# Fitting a minibinder to a bacterial HEPN domain-containing protein

The binder covers a mostly helical surface on its target, a bacterial HEPN domain-containing protein. Small nonpolar side chains lie among charged and polar ones, next to a loop bearing a phenylalanine and acidic residues.

Target sequence: MSMPSEALSNLAKIGKIKAEPMNRAEVDRMLVMARKRLEDASFLQISQEGRFTSAYNAIHAAALAAIRWHGYRSENRYIVFQSLGNTLDWPANKWRVLDAAHQKRNLAEYEGFLEIEESTIAELQRLANELIADVEKLVTSS

The starting binder, with 80 residues in three helices: ETPAERAERRFAELAREFRRFKGTPAELRALYLELGDAYDDVDEAFLAEDGPKDRDNKVFRKLFRELAAAFRRAARAVRN

Here is the predicted structure of the unmutated complex.
Amino acid sequence: MSMPSEALSNLAKIGKIKAEPMNRAEVDRMLVMARKRLEDASFLQISQEGRFTSAYNAIHAAALAAIRWHGYRSENRYIVFQSLGNTLDWPANKWRVLDAAHQKRNLAEYEGFLEIEESTIAELQRLANELIADVEKLVTSS
Amino acid sequence: ETPAERAERRFAELAREFRRFKGTPAELRALYLELGDAYDDVDEAFLAEDGPKDRDNKVFRKLFRELAAAFRRAARAVRN
């Protein structure tokens, strides 16, 4: 895959994302950080909330790396996740889970708002690993 | 516009209202209940469209049901 794709260019034209030159060292650092956050989600000694947040942060770092690899940026996490159809050809049913996780993470800031289930953490870890692997494949196949 | 798209649009409108909310406790309670309803509407619309077969769709719907419940709990906790 090379960039920018036509869809990403159109999003930039309407102001949804901004063009910003790709920096390979930045993308690599984001992927390293994503892997570290995913590892943190496996540490059962920390709270379920901590593990959920770590899995979410892994997802966000990987999704951000994908858009940055394509030479764009956005500080709106909904746009970053929704753009995964364009940055990684992810189907809507997958990136919608990431949108929902973002919403749940936002509510976690208001203590006592949410209960976090182990199965939810496990599913986010699965998607994080898949997302990171797909971004790694994207950057190495160019 | 699909039912899911309509439900997501209404959710987005309510979320914006929540971020700049400057009303009474009664108004906040009502907004929390509306958000809970909006999350349920999105969940129901996605069930109607895609069905329960897809693993990722099941996770999405689970998260939305949890969020709906959270906002209803928040509505009950509003004081004054």
């Amino acid at each position: 895959m090379s960039m920018p794709s036509e869809a990403l260019s159109n999003l930039a034209k309407i102001g949804k994302i901004k063009a910003e030159p790709m920096n390979r060292a930045e993308v690599d650092r984001m992927l390293v950080m994503a892997r570290k956050r995913l590892e943190d989600a496996s540490f059962l000694q920390i709270s379920q909330e901590g593990r959920f947040t770590s899995a979410y942060n892994a997802i966000h770092a990987a999704a951000l790396a994908a858009i940055r690899w394509h030479g764009y940026r956005s500080e709106n996490r909904y746009i970053v996740f929704q753009s995964l159809g364009n940055t990684l050809d992810w189907p809507a049913n997958k990136w919608r889970v990431l949108d929902a996780a973002h919403q749940k993470r936002n509510l976690a800031e208001y203590e006592g708002f949410l209960e976090i289930e182990e199965s939810t953490i496990a599913e986010l870890q699965r998607l994080a690993n898949e997302l990171i692997a797909d971004v790694e494949k994207l950057v190495t196949s160019s | 516009e699909t039912p899911a798209e309509r439900a997501e649009r209404r959710f987005a409108e309510l979320a914006r209202e929540f971020r700049r909310f400057k009303g009474t406790p009664a108004e906040l309670r009502a907004l929390y209940l509306e958000l809970g309803d909006a999350y349920d509407d999105v969940d129901e619309a996605f069930l109607a469209e895609d069905g329960p077969k897809d693993r990722d769709n099941k996770v999405f719907r689970k998260l939305f049901r949890e969020l709906a419940a959270a906002f209803r709990r928040a509505a009950r906790a509003v004081r004054n």

Every structure and outcome here comes from computer prediction of the interface, not from measurement. Each mutant is made from, and compared with, the working design, meaning the best one so far. Substitutions are always in the binder, and target residues are marked as such.

## The central patch and its flanks

What does A4L do in helix 1, where the alanine has no consistent contact with the target?

Result: The mutant is a poorer predicted binder and cannot be placed reliably on the target. The contacts do not explain why.

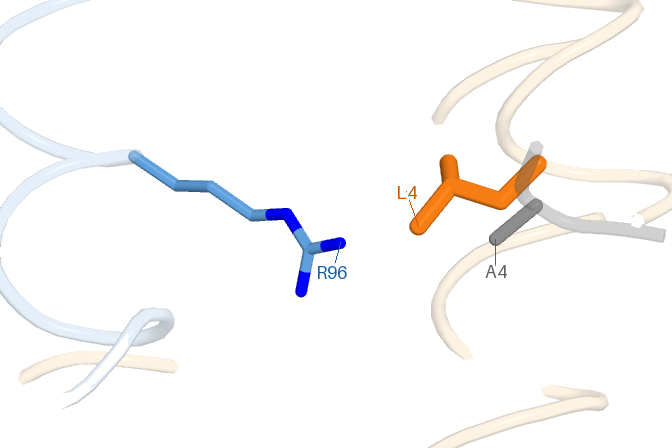
A4L near target R96, with the old side chain in gray, the new one in orange and the target residue in blue. In every panel, a dashed line is a polar contact in that particular model; the text goes by what most predictions agree on, which may be fewer bonds.

L63, in helix 3, rests against target A100 and K104. How does the bulkier L63F fare?

Result: Predicted binding is about the same, so leucine stays. F63 lies against target V97, A100, T120 and L124, and the binder shifts, gaining contacts with target L107 and Y110 while losing hydrogen bonds to target Q103 and N93 and the packing of F46. The patch seems to accept a larger nonpolar group, with gains and losses cancelling.

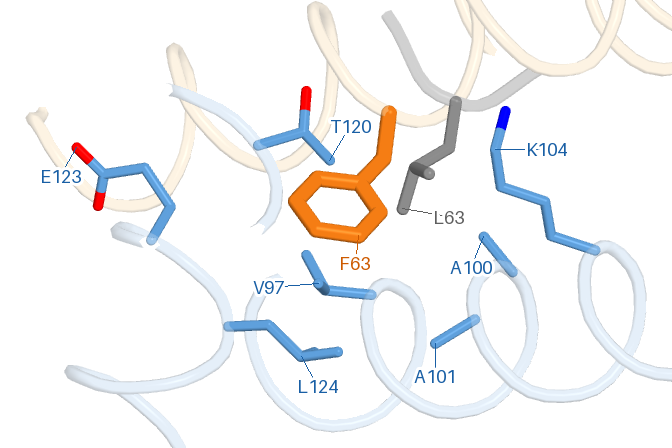
L63F among target V97, A100, K104, T120 and L124.

Y39, in helix 2, lies against target Q103 and hydrogen-bonds to it, while R73, in helix 3, grazes target F113, L114 and E115. What follows from Y39E/R73L?

Result: This is a far poorer predicted binder, with no dependable placement. Losing the tyrosine's contacts is a plausible cause, but the two substitutions are not tested separately.

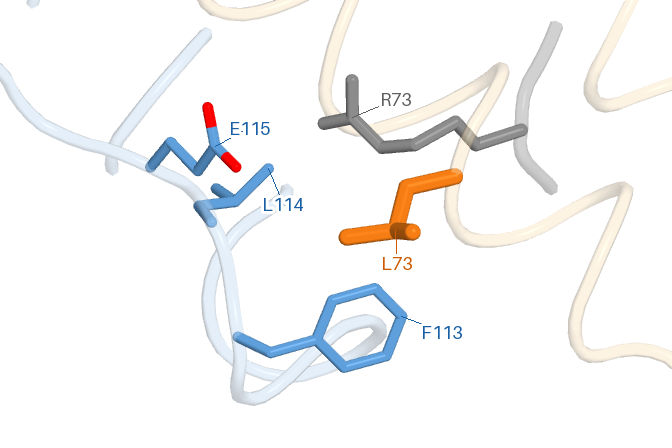
R73L beside target F113, L114 and E115.

F46, in helix 2, leans on target R96. What is the effect of F46Q?

Result: The substitution gives a poorer predicted binder whose position on the target is uncertain. An aromatic ring offers arginine a broad, flat surface, which glutamine probably cannot replace.

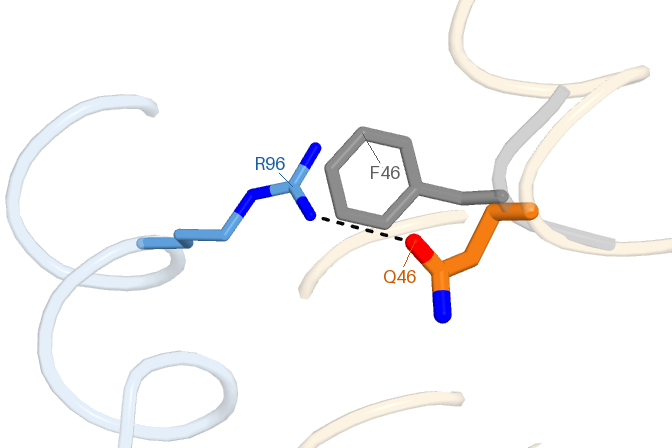
F46Q next to target R96.

F11, in helix 1, sits against target Q103. What does the same exchange do here, as F11Q?

Result: F11Q is a far better predicted binder and becomes the working design. Q11 hydrogen-bonds to target Q103. Elsewhere, R19 gains a hydrogen bond to target Y78 and D56 meets target N93, while F60 loses touch with target A100. The target's amide likely prefers a hydrogen-bonding partner at this spot to a nonpolar ring.

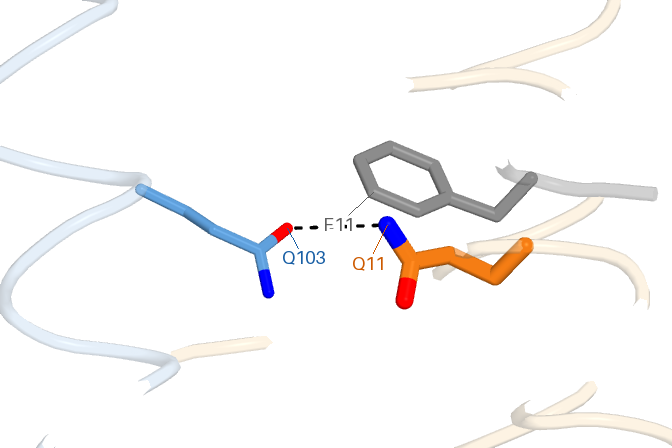
F11Q with target Q103.

L67, in helix 3, nestles against target Q103, K104 and L107. What happens with L67Q?

Result: A poorer predicted binder emerges. Of those partners, Q67 keeps only target L107, and among other rearrangements the bond from R19 to target Y78 disappears. Leucine probably fits the hydrocarbon parts of these side chains better than an amide does.

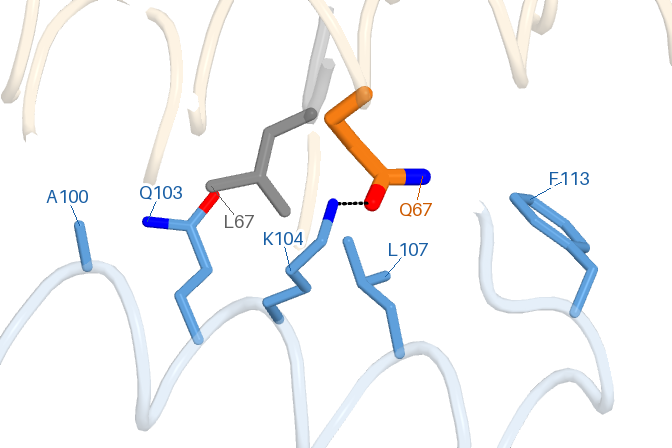
L67Q among target A100, Q103, K104, L107 and F113.

## Around the charged rim

In the working design, R73 forms a salt bridge with target E115. What does R73M change?

Result: The mutant is neither a better nor a poorer predicted binder, and arginine is kept. M73 lies on target F113, and A74 gains contact with target E111. The new packing may offset the lost charge pair.

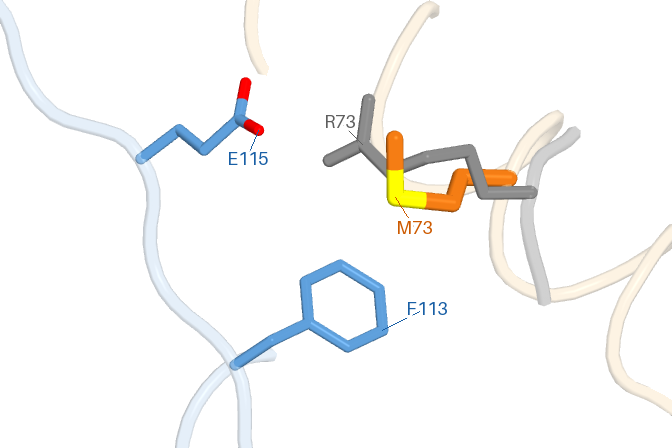
R73M beside target F113 and E115.

K53, in the loop before helix 3, has no regular partner on the target. What comes of reversing its charge with K53D?

Result: Predicted binding hardly moves, and the working design stands. D53 also stays clear of the target, which probably explains the indifference.

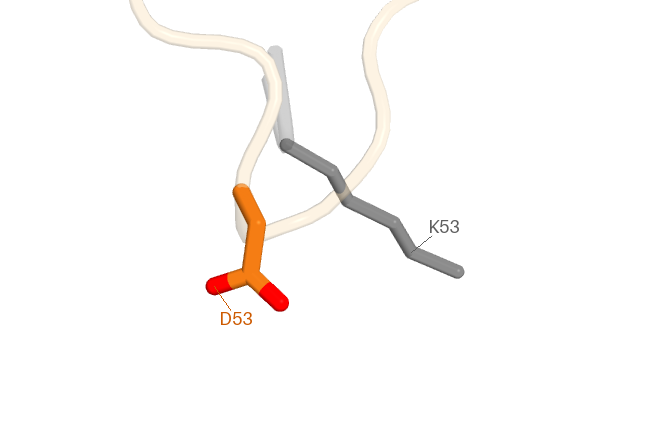
K53D, with the old binder laid onto the new pose and no target residue near enough to draw.

In helix 3, D56 touches target N93 and K94 and pairs with the charge of target R126, while F60 covers target R96 and V97. How does D56H/F60A fare?

Result: The pair makes a far poorer predicted binder. H56 keeps its packing but trades the salt bridge for a hydrogen bond to target E123, and A60 reaches only target V97. E49 gains a salt bridge to target R96, while R19 loses its bond to target Y78. The missing charge, the missing ring or both could be responsible.

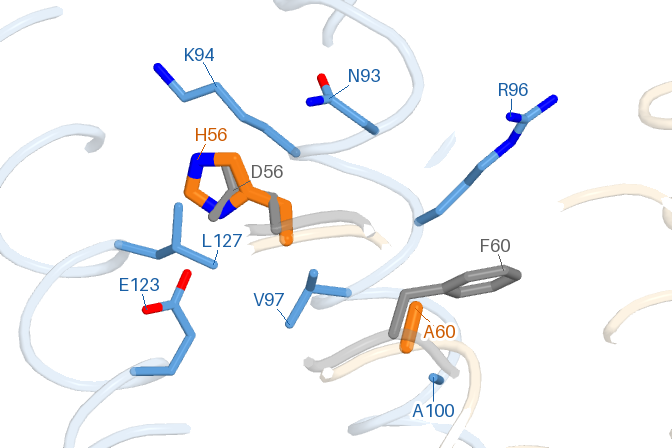
D56H/F60A with target N93, K94, R96, V97 and E123.

R19, in helix 1, rests on target Y78 and hydrogen-bonds to it. What does R19H do?

Result: It is about as good a predicted binder as the working design, which keeps R19. H19 makes no lasting contact, suggesting that the link to target Y78 contributes little.

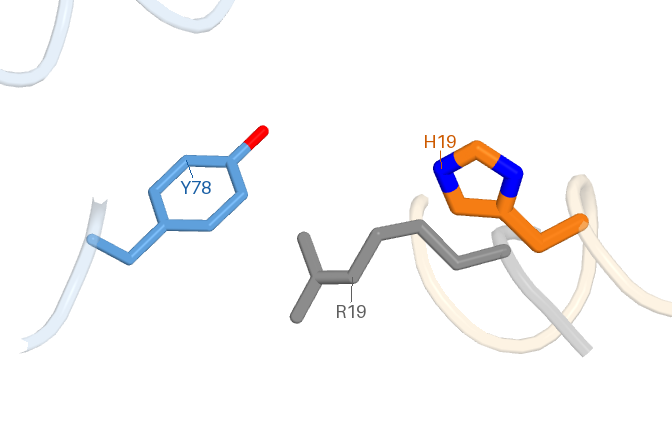
R19H near target Y78.

E66, in helix 3, forms a salt bridge with target K104 but also sits near the like charge of target E117. What is the net effect of E66A?

Result: The mutant is a far poorer predicted binder, and no trustworthy pose is found. The attraction to the lysine apparently matters more than any repulsion from the glutamate.

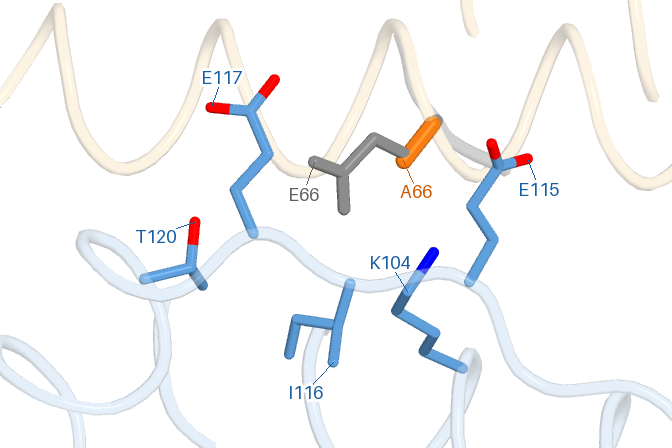
E66A laid onto the earlier design's pose, with target K104, E115, I116, E117 and T120.

## Along the target helix from R96 to E111

D50, in helix 2, makes no consistent target contact, and F64, in helix 3, touches target A100. What does D50I/F64M bring?

Result: This better predicted binder becomes the working design, carrying both substitutions forward alongside F11Q. I50 stays off the target, and M64 still meets target A100. F60 regains that same alanine, while Y39 loses its packing on target Q103 and R19 its bond to target Y78. Flexible methionine may let neighbouring side chains settle, but neither substitution can be credited alone.

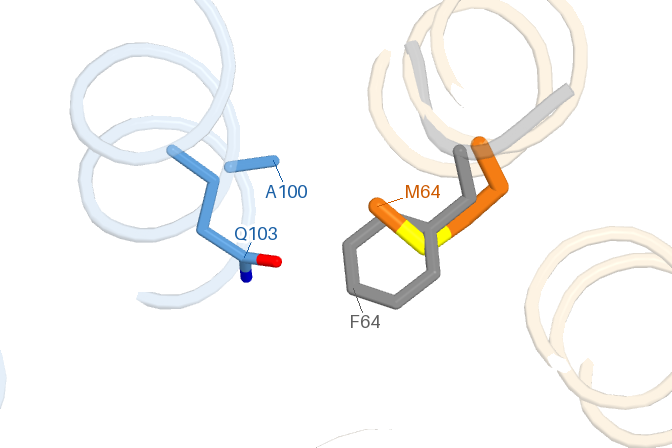
F64M beside target A100 and Q103.

L63 now lies against target A100 and T120. How does L63D compare?

Result: Aspartate makes a far poorer predicted binder that cannot be positioned with confidence. Burying a short, charged side chain on this largely nonpolar patch probably costs both packing and favorable contact with water.

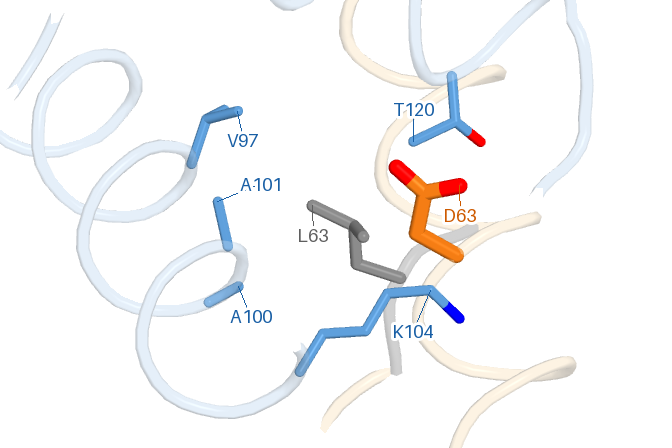
L63D laid onto the earlier design's pose, with target V97, A100, A101, K104 and T120.

E5, in helix 1, only brushes target R96. What happens with E5I?

Result: Predicted binding is essentially unchanged, and the substitution is not kept. I5 is just as marginal a neighbour of the arginine, so its chemistry probably matters little.

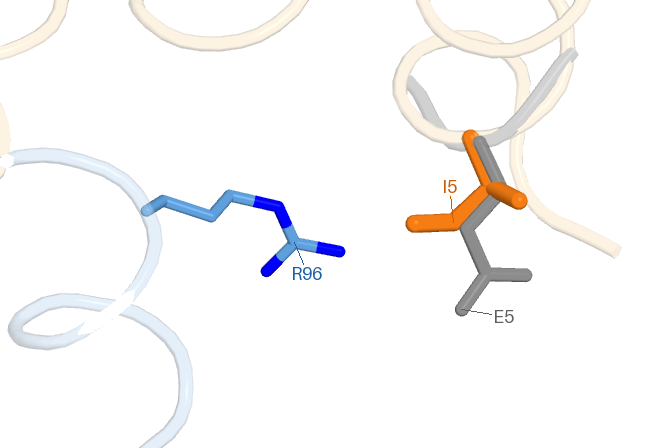
E5I near target R96.

A74, in helix 3, makes glancing contact with target E111. What is the effect of A74M?

Result: The mutant is a better predicted binder and takes over as the working design. M74 lies against target L107, Y110 and E111. Y32 gains a hydrogen bond to target Y110, and salt bridges form from R73 to target E111 and from D56 to target K94, although some contacts with target N93 and K94 fade. The longer side chain likely covers surface that alanine cannot reach.

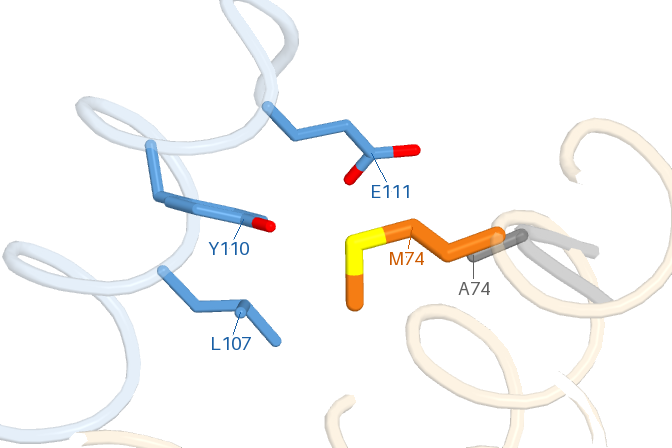
A74M with target L107, Y110 and E111.

In this working design, L63 contacts target A100, K104 and T120. What does L63K do?

Result: Lysine yields a far poorer predicted binder with no reliable pose. Since phenylalanine is tolerated and both charges tried are not, the position appears to need a nonpolar side chain.

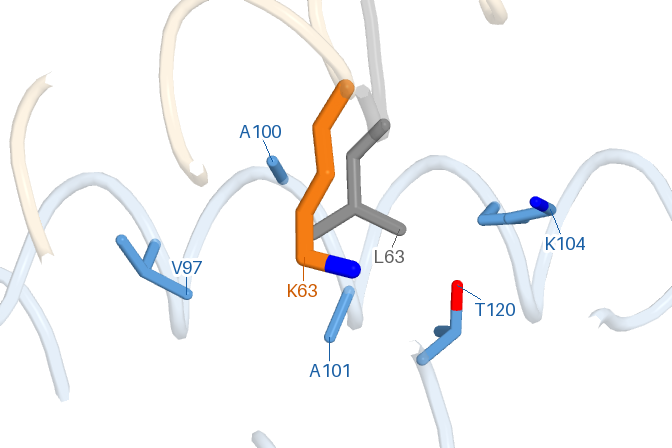
L63K among target V97, A100, A101, K104 and T120.

## The edge near target N93, R96 and E123

E8, in helix 1, lies along target R96 and forms a salt bridge with it. What follows when E8Q removes the charge?

Result: The two designs are comparable predicted binders, so E8 stays. Q8 only skims the arginine, but D54 and E66 gain hydrogen bonds to target N93 and T120 respectively, and D56 settles against target K94. Either these compensate or the salt bridge is worth little.

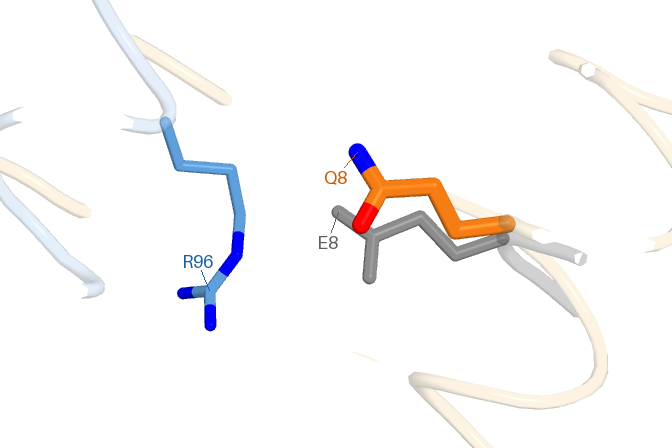
E8Q beside target R96.

D54, in the loop before helix 3, scarcely reaches target N93. How does the longer D54E fare?

Result: It is a poorer predicted binder, even though E54 hydrogen-bonds to target N93. The contacts leave this outcome unexplained.

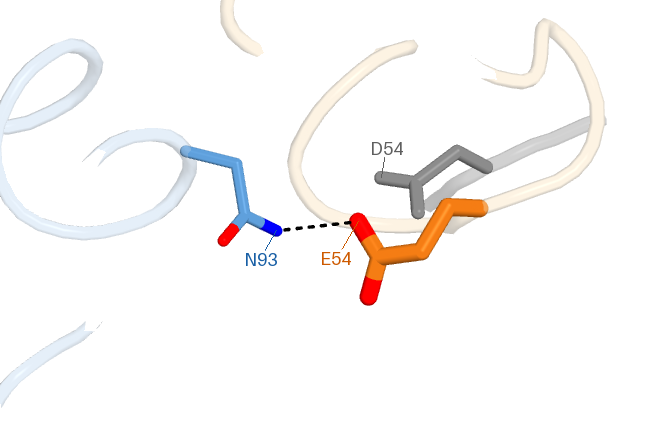
D54E next to target N93.

In helix 3, R55 rests against target E123 and R126, pairing with the first and sharing the charge of the second, while F71 touches target L107. What comes of R55W/F71Q?

Result: Together they give a far poorer predicted binder whose placement is unresolved. One substitution removes a salt bridge and the other a nonpolar contact, and either or both may account for the decline.

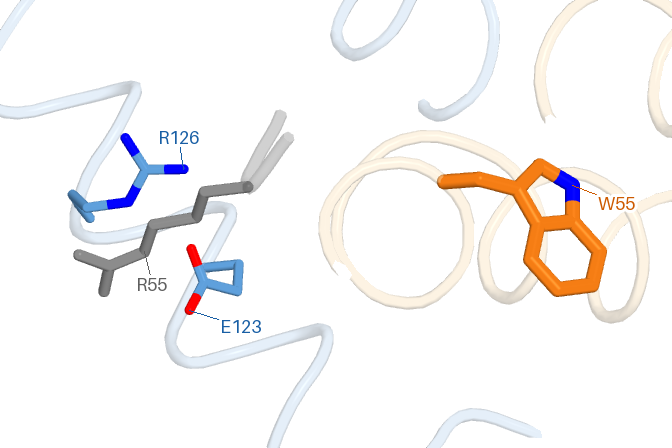
R55W laid onto the earlier design's pose, with target E123 and R126.

## The whole interface

The best design overall carries F11Q/D50I/F64M/A74M. It is a far better predicted binder than the start, and its interface is modelled with confidence.

Its sequence: ETPAERAERRQAELAREFRRFKGTPAELRALYLELGDAYDDVDEAFLAEIGPKDRDNKVFRKLMRELAAAFRRMARAVRN

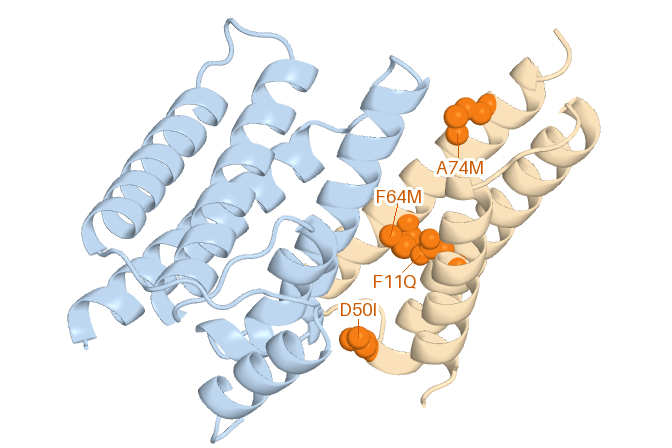
The whole final complex, with the target in pale blue, the binder in pale orange and the side chains that differ from the start as orange spheres.

The predictions favor a nonpolar stripe along binder helix 3. V59, F60, L63, L67 and F71 cover the target from V97 to L107, and methionine at 74 extends the stripe to target Y110 and E111. Position 63 accepts leucine or phenylalanine, and position 67 does better with leucine than with glutamine.

Beside the stripe, they favor complementary charges. The clearest case is E66 opposite target K104. R55 and D56 also pair with target charges, but their importance is suggested only by double mutants. On the other helices, the models prefer an aromatic ring at 46 against target R96, and glutamine over phenylalanine at 11. The hydrogen bond from Q11 to target Q103 is not among the final design's main contacts, whereas the one from Y39 is.

Binder positions 5, 8, 19, 53 and 73 tolerate the single substitutions tried, although A4L and D54E show that peripheral changes can still carry a predicted cost. Above all, the predictions argue against placing a charge at 63, removing the acid at 66, or exchanging the nonpolar side chains at 46 and 67 for polar ones.